Engineer: The target is a Streptomyces 5'-nucleotidase, or possibly one domain of it. The site spans an acidic helix, nearby loops and neighbouring strands, and the binder is an antibody Fv.

Target sequence: MTPDVWVRVNSAAFGGRMVRADTIEQVRWDRKTPQHLILTLHNGDEVHQDVRGGAPIDDMDDAEGDELAEHLVSAIARASDRPGGHILDLRRDEATGRLGWFRTPLVDKPWAE

Starting design: VH: QVQLVQSGAEVKKPGSSVKVSCKASGGTFRIRTVSWVRQAPGQGLEWMGWIIFKSGKTNYAQKFQGRVIITADESSNTAYMELNSLKSEDTAVYYCAKESMIGYDFDRPIYFGALSIWGQGTMVTVSS VL: DIVLTQTPLSLPVSLGDQASISCRSSQSLVNSFGSNYLHWYLQKPGQSPKLLIYKTSRRYSGVPDRFSGSGSGTDFTLKISRVEAEDLGVYFCSQSTQDLRSTFGAGTKLELK

Modelled complex:
Amino acid sequence: MTPDVWVRVNSAAFGGRMVRADTIEQVRWDRKTPQHLILTLHNGDEVHQDVRGGAPIDDMDDAEGDELAEHLVSAIARASDRPGGHILDLRRDEATGRLGWFRTPLVDKPWAE
Amino acid sequence: QVQLVQSGAEVKKPGSSVKVSCKASGGTFRIRTVSWVRQAPGQGLEWMGWIIFKSGKTNYAQKFQGRVIITADESSNTAYMELNSLKSEDTAVYYCAKESMIGYDFDRPIYFGALSIWGQGTMVTVSS
Amino acid sequence: DIVLTQTPLSLPVSLGDQASISCRSSQSLVNSFGSNYLHWYLQKPGQSPKLLIYKTSRRYSGVPDRFSGSGSGTDFTLKISRVEAEDLGVYFCSQSTQDLRSTFGAGTKLELK
Repeated sequence: MTPDVWVRVNSAAFGGRMVRADTIEQVRWDRKTPQHLILTLHNGDEVHQDVRGGAPIDDMDDAEGDELAEHLVSAIARASDRPGGHILDLRRDEATGRLGWFRTPLVDKPWAE
Repeated sequence: QVQLVQSGAEVKKPGSSVKVSCKASGGTFRIRTVSWVRQAPGQGLEWMGWIIFKSGKTNYAQKFQGRVIITADESSNTAYMELNSLKSEDTAVYYCAKESMIGYDFDRPIYFGALSIWGQGTMVTVSS
Repeated sequence: DIVLTQTPLSLPVSLGDQASISCRSSQSLVNSFGSNYLHWYLQKPGQSPKLLIYKTSRRYSGVPDRFSGSGSGTDFTLKISRVEAEDLGVYFCSQSTQDLRSTFGAGTKLELK
């Protein structure tokens, strides 16, 4: 059974798109381009996720950038262990201001059916 | 190129208070979480507490509970540490440092612990 | 509070030597994900501390690969494969596991023989 996990990727330069998680070969953060998280797909294509998340200034250090990349890998794994379809998108935690990957079910919400 | 710039050295009398500031400078960097650490002359490092700028939530080391007040001003990108009822043993260099939010708990991306960027330190001397 | 015990307190070396510094914790530092929140800092004379290693073994940006960290639970080690003059100073271990409250070891002074 193939998990139905999608990553919503948004970039000011390239717009938004949905990437199927099982096509992602590499996730990295590069200090030389700190505005993006870089996803390399199995065919070699690169997809960029803006990591400023609407923030006007850079507020990530290199440890936090690397941890955000690792969090996506973790979030994919955890979503794959759950039934149904899932969207992962980047959001800023209201309490801490920390960027992270949040899971939303693809299936209809109870109030939307 | 981002630096944490602290206020200047201070000389205080026992029983008084000191307030040290810590501001991010040299770029567009925004502080979200800061720790304060002190170092007495010739001694090791001693963690005092941290603050989350947005919520104002703090956590203080037991030793300083009741004497330390850490505050933040998100709009000015500045943290403050106030230490009250000063004693001669409070003579130290006081550092601020940016907390790196490392690691995540399940569906919540909140961890602290690594101090990735440090201020230059502020010498506070308490003498009678 | 968690107590960190560093050994040795002073480590005389010649340039080019391998150096090894131990940090022992009074309690396990593993979190619910199996990560150990043990960090290493270097403070050179007259300078602020600088982060070297976070989460036991992860080198911070710009840290040379001659630095490596290892360990788990209560026993942790920092190794320098070939000591250079710029490596001299005081090394501190730190933990941030219990209630997100940090503590530091007493320090290990790496100095020339």

Analyst: All structures and binding effects discussed here are computed predictions, not measurements. H: and L: mark the binder's heavy and light chains, and residues without a prefix belong to the target. Numbering is sequential along each chain. Each trial mutates the best design so far, called the reference, and is compared with it.

Engineer: The first trial is L:Y60W, in CDR-L2. How does it fare?

Analyst: Predicted binding is reduced. The tyrosine rests against D62 and A63 at the start of the acidic helix, whereas the tryptophan variant has no reliable docked arrangement. The larger ring may fit poorly there. The starting design remains the reference.

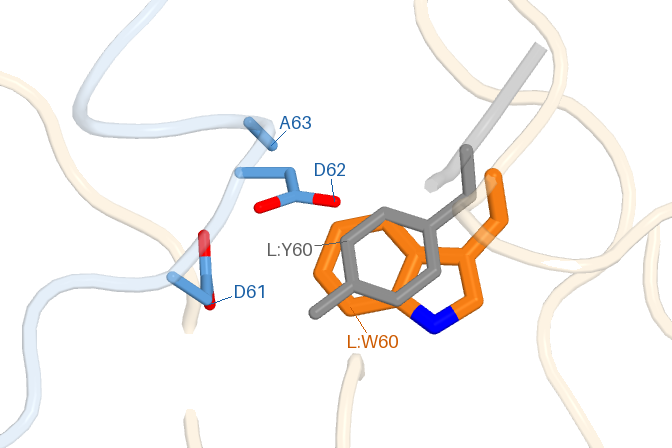
L:Y60W beside D61, D62 and A63, with the old side chain gray, the new one orange and target residues blue. Throughout, dashed lines are the polar contacts of just the one model drawn; the text follows the consensus of the predictions, so the two can differ.

Engineer: What about H:F29H, in CDR-H1?

Analyst: It is predicted to be damaging and is dropped. Phenylalanine lies against D59, but with histidine the binding geometry becomes uncertain. This spot may prefer a nonpolar side chain, despite the acidic neighbour.

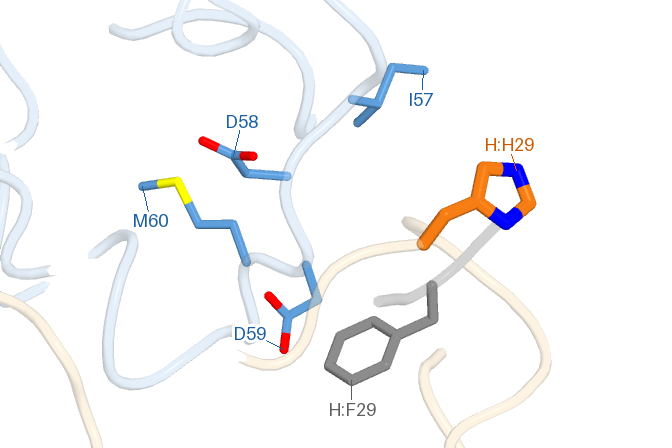
H:F29H with target residues I57 through M60.

Engineer: And H:F29I at the same position?

Analyst: That is predicted to be tolerated. Isoleucine keeps the D59 contact and adds D58, while elsewhere L:K55 settles against E67. Hydrophobic character therefore seems more important than a ring. With no clear gain, the reference keeps phenylalanine.

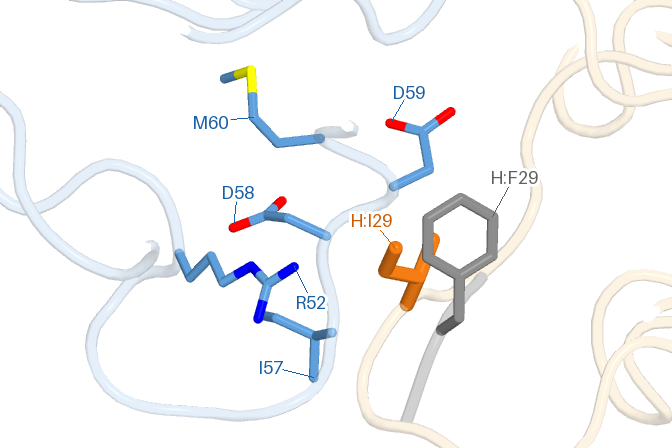
H:F29I near R52 and the target loop around D58 and D59.

Engineer: Staying in CDR-H1, what does H:R32Y do?

Analyst: It is predicted to destabilize the complex. Arginine forms a salt bridge with D59 and a hydrogen bond to the G97 backbone, although it sits near the like-charged R92. Tyrosine cannot form that bridge, which may contribute, but the variant is placed too uncertainly to tell. Arginine stays.

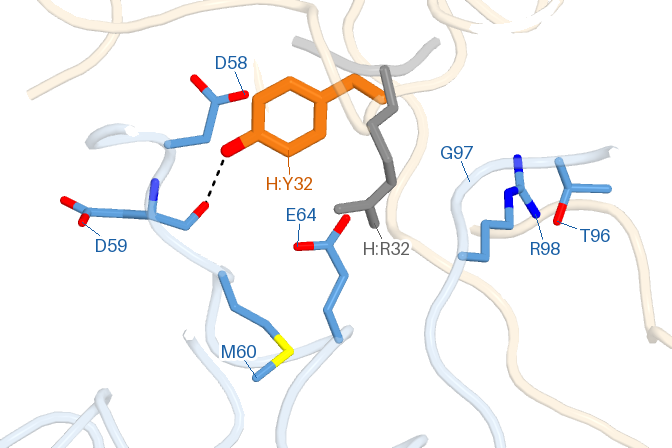
H:R32Y among target residues including D59, E64 and G97.

Engineer: How about H:I102K, in CDR-H3?

Analyst: Predicted binding is reduced, so it is not kept. Isoleucine only grazes A63, E67 and R98, and the lysine variant lacks a dependable pose. Such light contacts do not explain the loss.

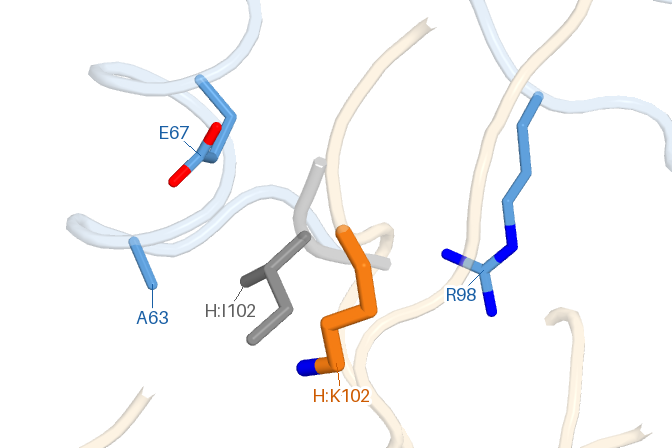
H:I102K with A63, E67 and R98.

Engineer: What comes of H:Y104M, further along that loop?

Analyst: Predicted binding is essentially unchanged. Tyrosine contacts E67, H71 and R98 and hydrogen-bonds to the L99 backbone. In a shifted pose, methionine lies against D93, R98, G100 and F102, with a backbone hydrogen bond to H71. H:I102 gains contact with E64 and L99, and H:G103 pairs its backbone with that of L99, but H:R32 stops packing against G97. The rearrangement brings no net benefit, and the reference stands.

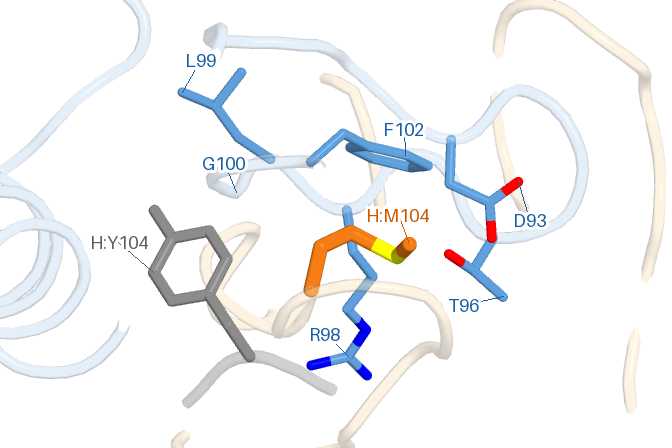
H:Y104M near D93, R98, L99 and F102, with the old binder laid onto the new pose.

Engineer: And H:F106E, also in CDR-H3?

Analyst: This mutation is predicted to be advantageous and enters the reference. Phenylalanine leans on R78, whereas glutamate hardly reaches it, and L:K55 gains packing against E67. The contacts alone explain little, but a negative charge may suit this arginine-bearing patch even without a close salt bridge.

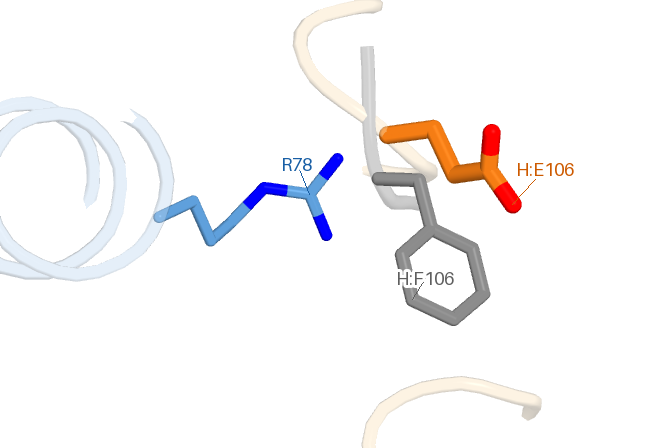
H:F106E beside target residue R78.

Engineer: From that reference, what does H:R108Y do in the same loop?

Analyst: It is predicted to be severely damaging and is discarded. Arginine makes a salt bridge with D93 in this reference, and no trustworthy pose emerges with tyrosine. The cause could be the lost bridge or a broader role for arginine in supporting the loop.

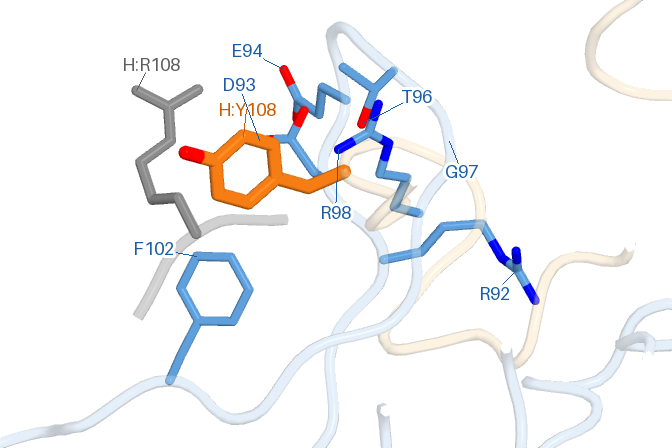
H:R108Y near R92, D93 and E94, with the variant laid onto the earlier design's pose.

Engineer: What happens when H:R32Y is tried in this background?

Analyst: Predicted binding is greatly reduced. Here the arginine lies against R92, despite their like charges, and has no bridge to D59. Tyrosine again leaves the docking unresolved, so that bridge cannot be the whole explanation. Arginine is retained.

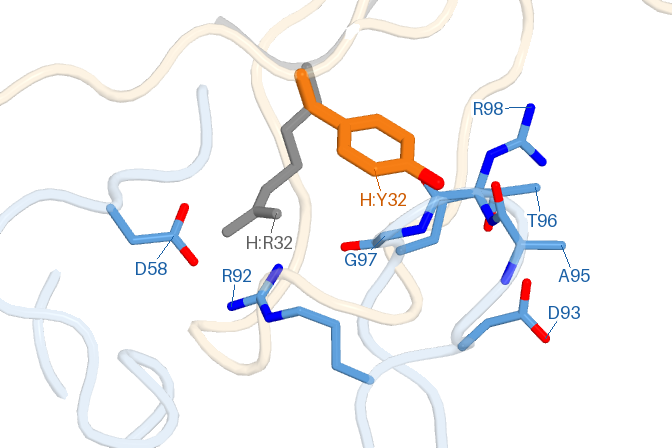
H:R32Y near D58, R92 and G97, with the variant superposed on the earlier design's pose.

Engineer: How does H:F112Y, in CDR-H3, turn out?

Analyst: It is predicted to destabilize the complex strongly and is rejected. The phenylalanine has no persistent target contact, yet adding a hydroxyl leaves the binder without a convincing placement. Interface contacts offer no explanation, though packing within the antibody might be disturbed.

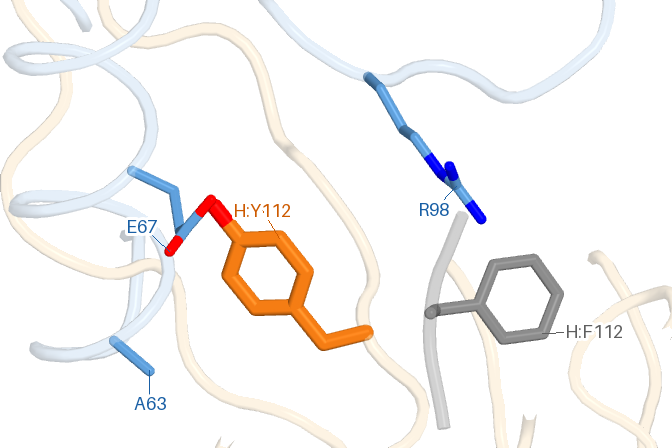
H:F112Y with A63, E67 and R98, with the variant laid onto the earlier design's pose.

Engineer: Back in CDR-L2, what about L:K55R?

Analyst: Predicted binding is sharply reduced, and lysine stays. It both lies against E67 and forms a salt bridge with it, while the arginine variant cannot be positioned reliably. Since the charge is conserved, the bulkier guanidinium group is a plausible cause.

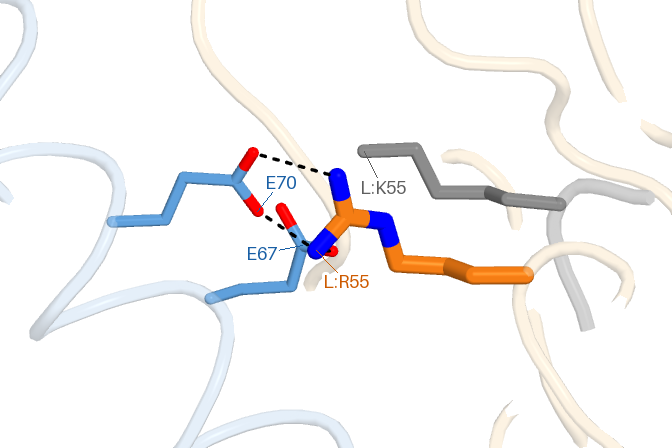
L:K55R beside E67 and E70.

Engineer: What is the effect of H:G103P, in CDR-H3?

Analyst: Predicted binding is greatly improved, making this the reference. Glycine only brushes E67 and R98, whereas proline nestles against E67, L68 and H71 on the helix. The pose shifts: H:E99 gains a salt bridge with R98, and H:Y104 gains contact with D93 and a backbone-to-backbone hydrogen bond with L99. In exchange, H:S100 loses its packing against E64, and H:I102 and H:Y104 lose theirs against E67. Proline probably adds nonpolar contact while holding the loop in a suitable shape.

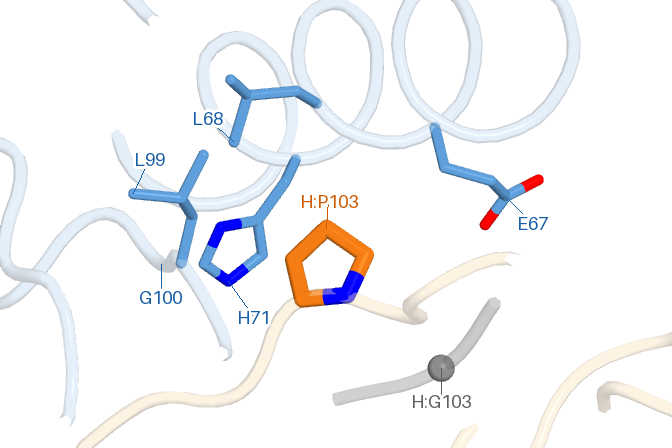
H:G103P near E67, L68, H71 and L99, with the old binder laid onto the new pose.

Engineer: And nearby H:M101L?

Analyst: That is predicted to be damaging, so methionine remains. Both residues contact E64 and R98 and hydrogen-bond to E64 through their backbone, but leucine loses the contact with L99. The longer, unbranched methionine seems better able to reach it.

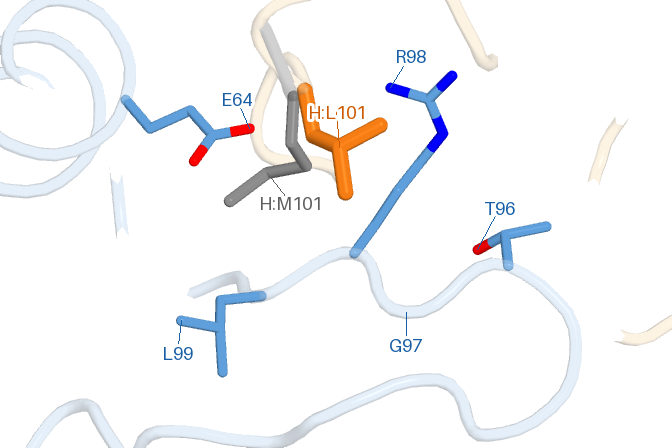
H:M101L with E64 and target residues T96 through L99.

Engineer: Returning to CDR-H1, how does H:T28I fare?

Analyst: It is predicted to be tolerated, without displacing the reference. Threonine skims I57 and D58, and isoleucine merely adds an equally faint touch on D59. The position appears too peripheral for this change to matter.

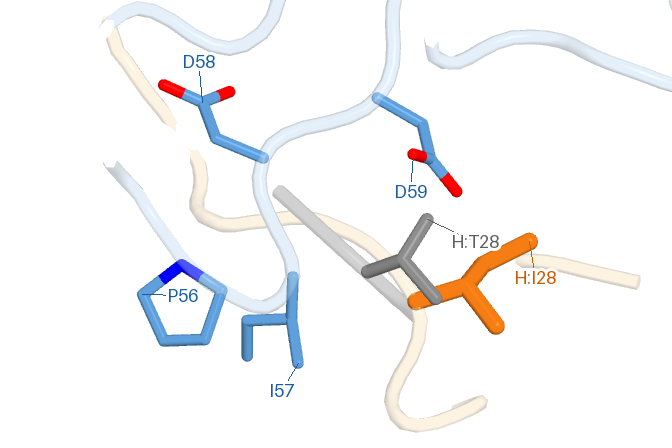
H:T28I beside target residues P56 through D59.

Engineer: What about its neighbour, H:G27A?

Analyst: Predicted binding is about the same, and glycine is kept. It scarcely meets I57, and alanine makes only glancing contact with I57 and D59. The added methyl group probably buries little surface.

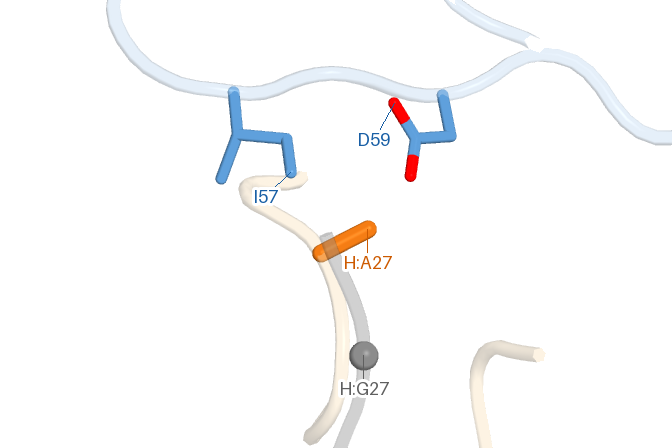
H:G27A with I57 and D59.

Engineer: What does H:R108L do in CDR-H3?

Analyst: It is predicted to be highly damaging and is dropped. In this reference, arginine sits near the like-charged R78 and has no D93 bridge, yet leucine yields no credible pose. Target contacts do not explain this. Together with H:R108Y, it suggests that arginine helps organize its own loop, perhaps by balancing the acidic residues beside it.

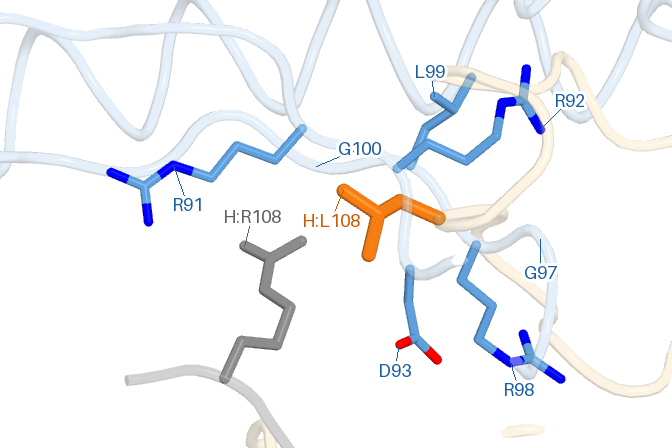
H:R108L near R92, D93 and R98, with the variant superposed on the earlier design's pose.

Engineer: And H:Y104I, in the same loop?

Analyst: It is predicted to stabilize the complex and is carried forward. Isoleucine preserves tyrosine's contacts with D93, R98 and F102 and the backbone pairing with L99. H:I102 gains packing against E67 and a backbone hydrogen bond to R98, and L:Y54 gains a hydrogen bond to D66. Meanwhile H:E106 loses contact with F102, and E67 loses its L:Y54 contact and L:R58 salt bridge. As methionine also suggests, the aromatic ring seems dispensable, and a compact branched side chain may let its neighbours settle better.

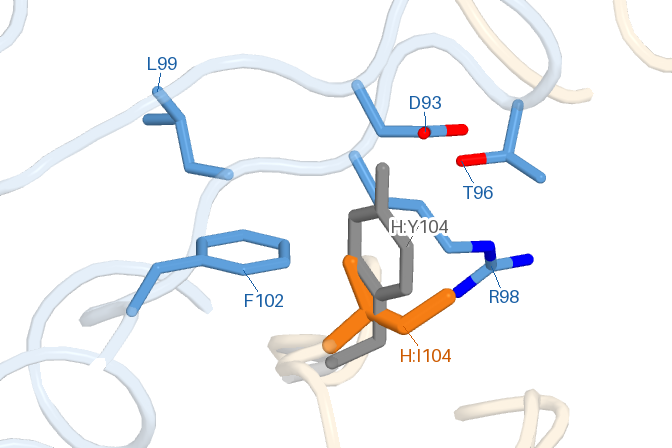
H:Y104I with D93, T96, R98, L99 and F102.

Engineer: Which design is best overall?

Analyst: The one combining H:G103P, H:Y104I and H:F106E. Its predicted binding is greatly improved over the start, and its interface is modelled with confidence.

Final design: VH: QVQLVQSGAEVKKPGSSVKVSCKASGGTFRIRTVSWVRQAPGQGLEWMGWIIFKSGKTNYAQKFQGRVIITADESSNTAYMELNSLKSEDTAVYYCAKESMIPIDEDRPIYFGALSIWGQGTMVTVSS VL: DIVLTQTPLSLPVSLGDQASISCRSSQSLVNSFGSNYLHWYLQKPGQSPKLLIYKTSRRYSGVPDRFSGSGSGTDFTLKISRVEAEDLGVYFCSQSTQDLRSTFGAGTKLELK

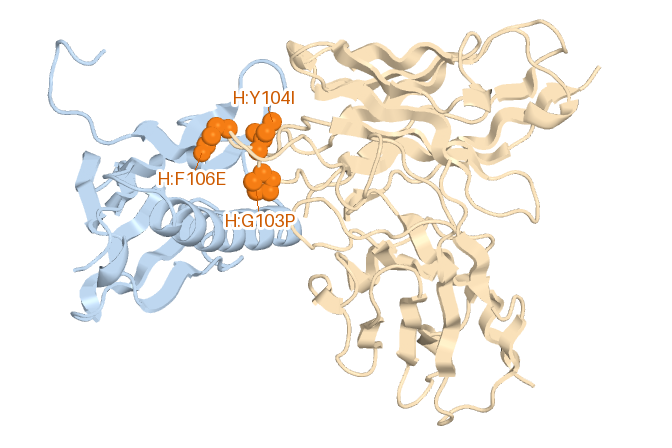
The whole final complex, with the target pale blue, the binder pale orange and side chains that differ from the start as orange spheres.

Engineer: So what does this target want from a binder?

Analyst: The predictions favor a nonpolar CDR-H3 segment spanning helix and strand: a long methionine at H:101 by E64 and R98, proline at H:103 against E67, L68 and H71, and isoleucine at H:104, whose backbone pairs with L99.

Around it, they favor complementary charges. H:K98 meets D61 and E64, while L:K55 and L:R58 together cover D66, E67 and E70. On the basic side, H:E99 meets R98, H:D105 and H:D107 engage R78, and H:E106 bridges to R103 in the final model, although most of these binder positions are not varied here. Toward the edge, H:29 accepts phenylalanine or isoleucine, and the mutations at H:27 and H:28 offer little.

The predictions argue against histidine at H:29, leucine at H:101, lysine at H:102, and even conservative enlargement of L:K55, L:Y60 or H:F112. They also favor keeping H:R32 and H:R108, whose importance is easy to miss from their target contacts alone.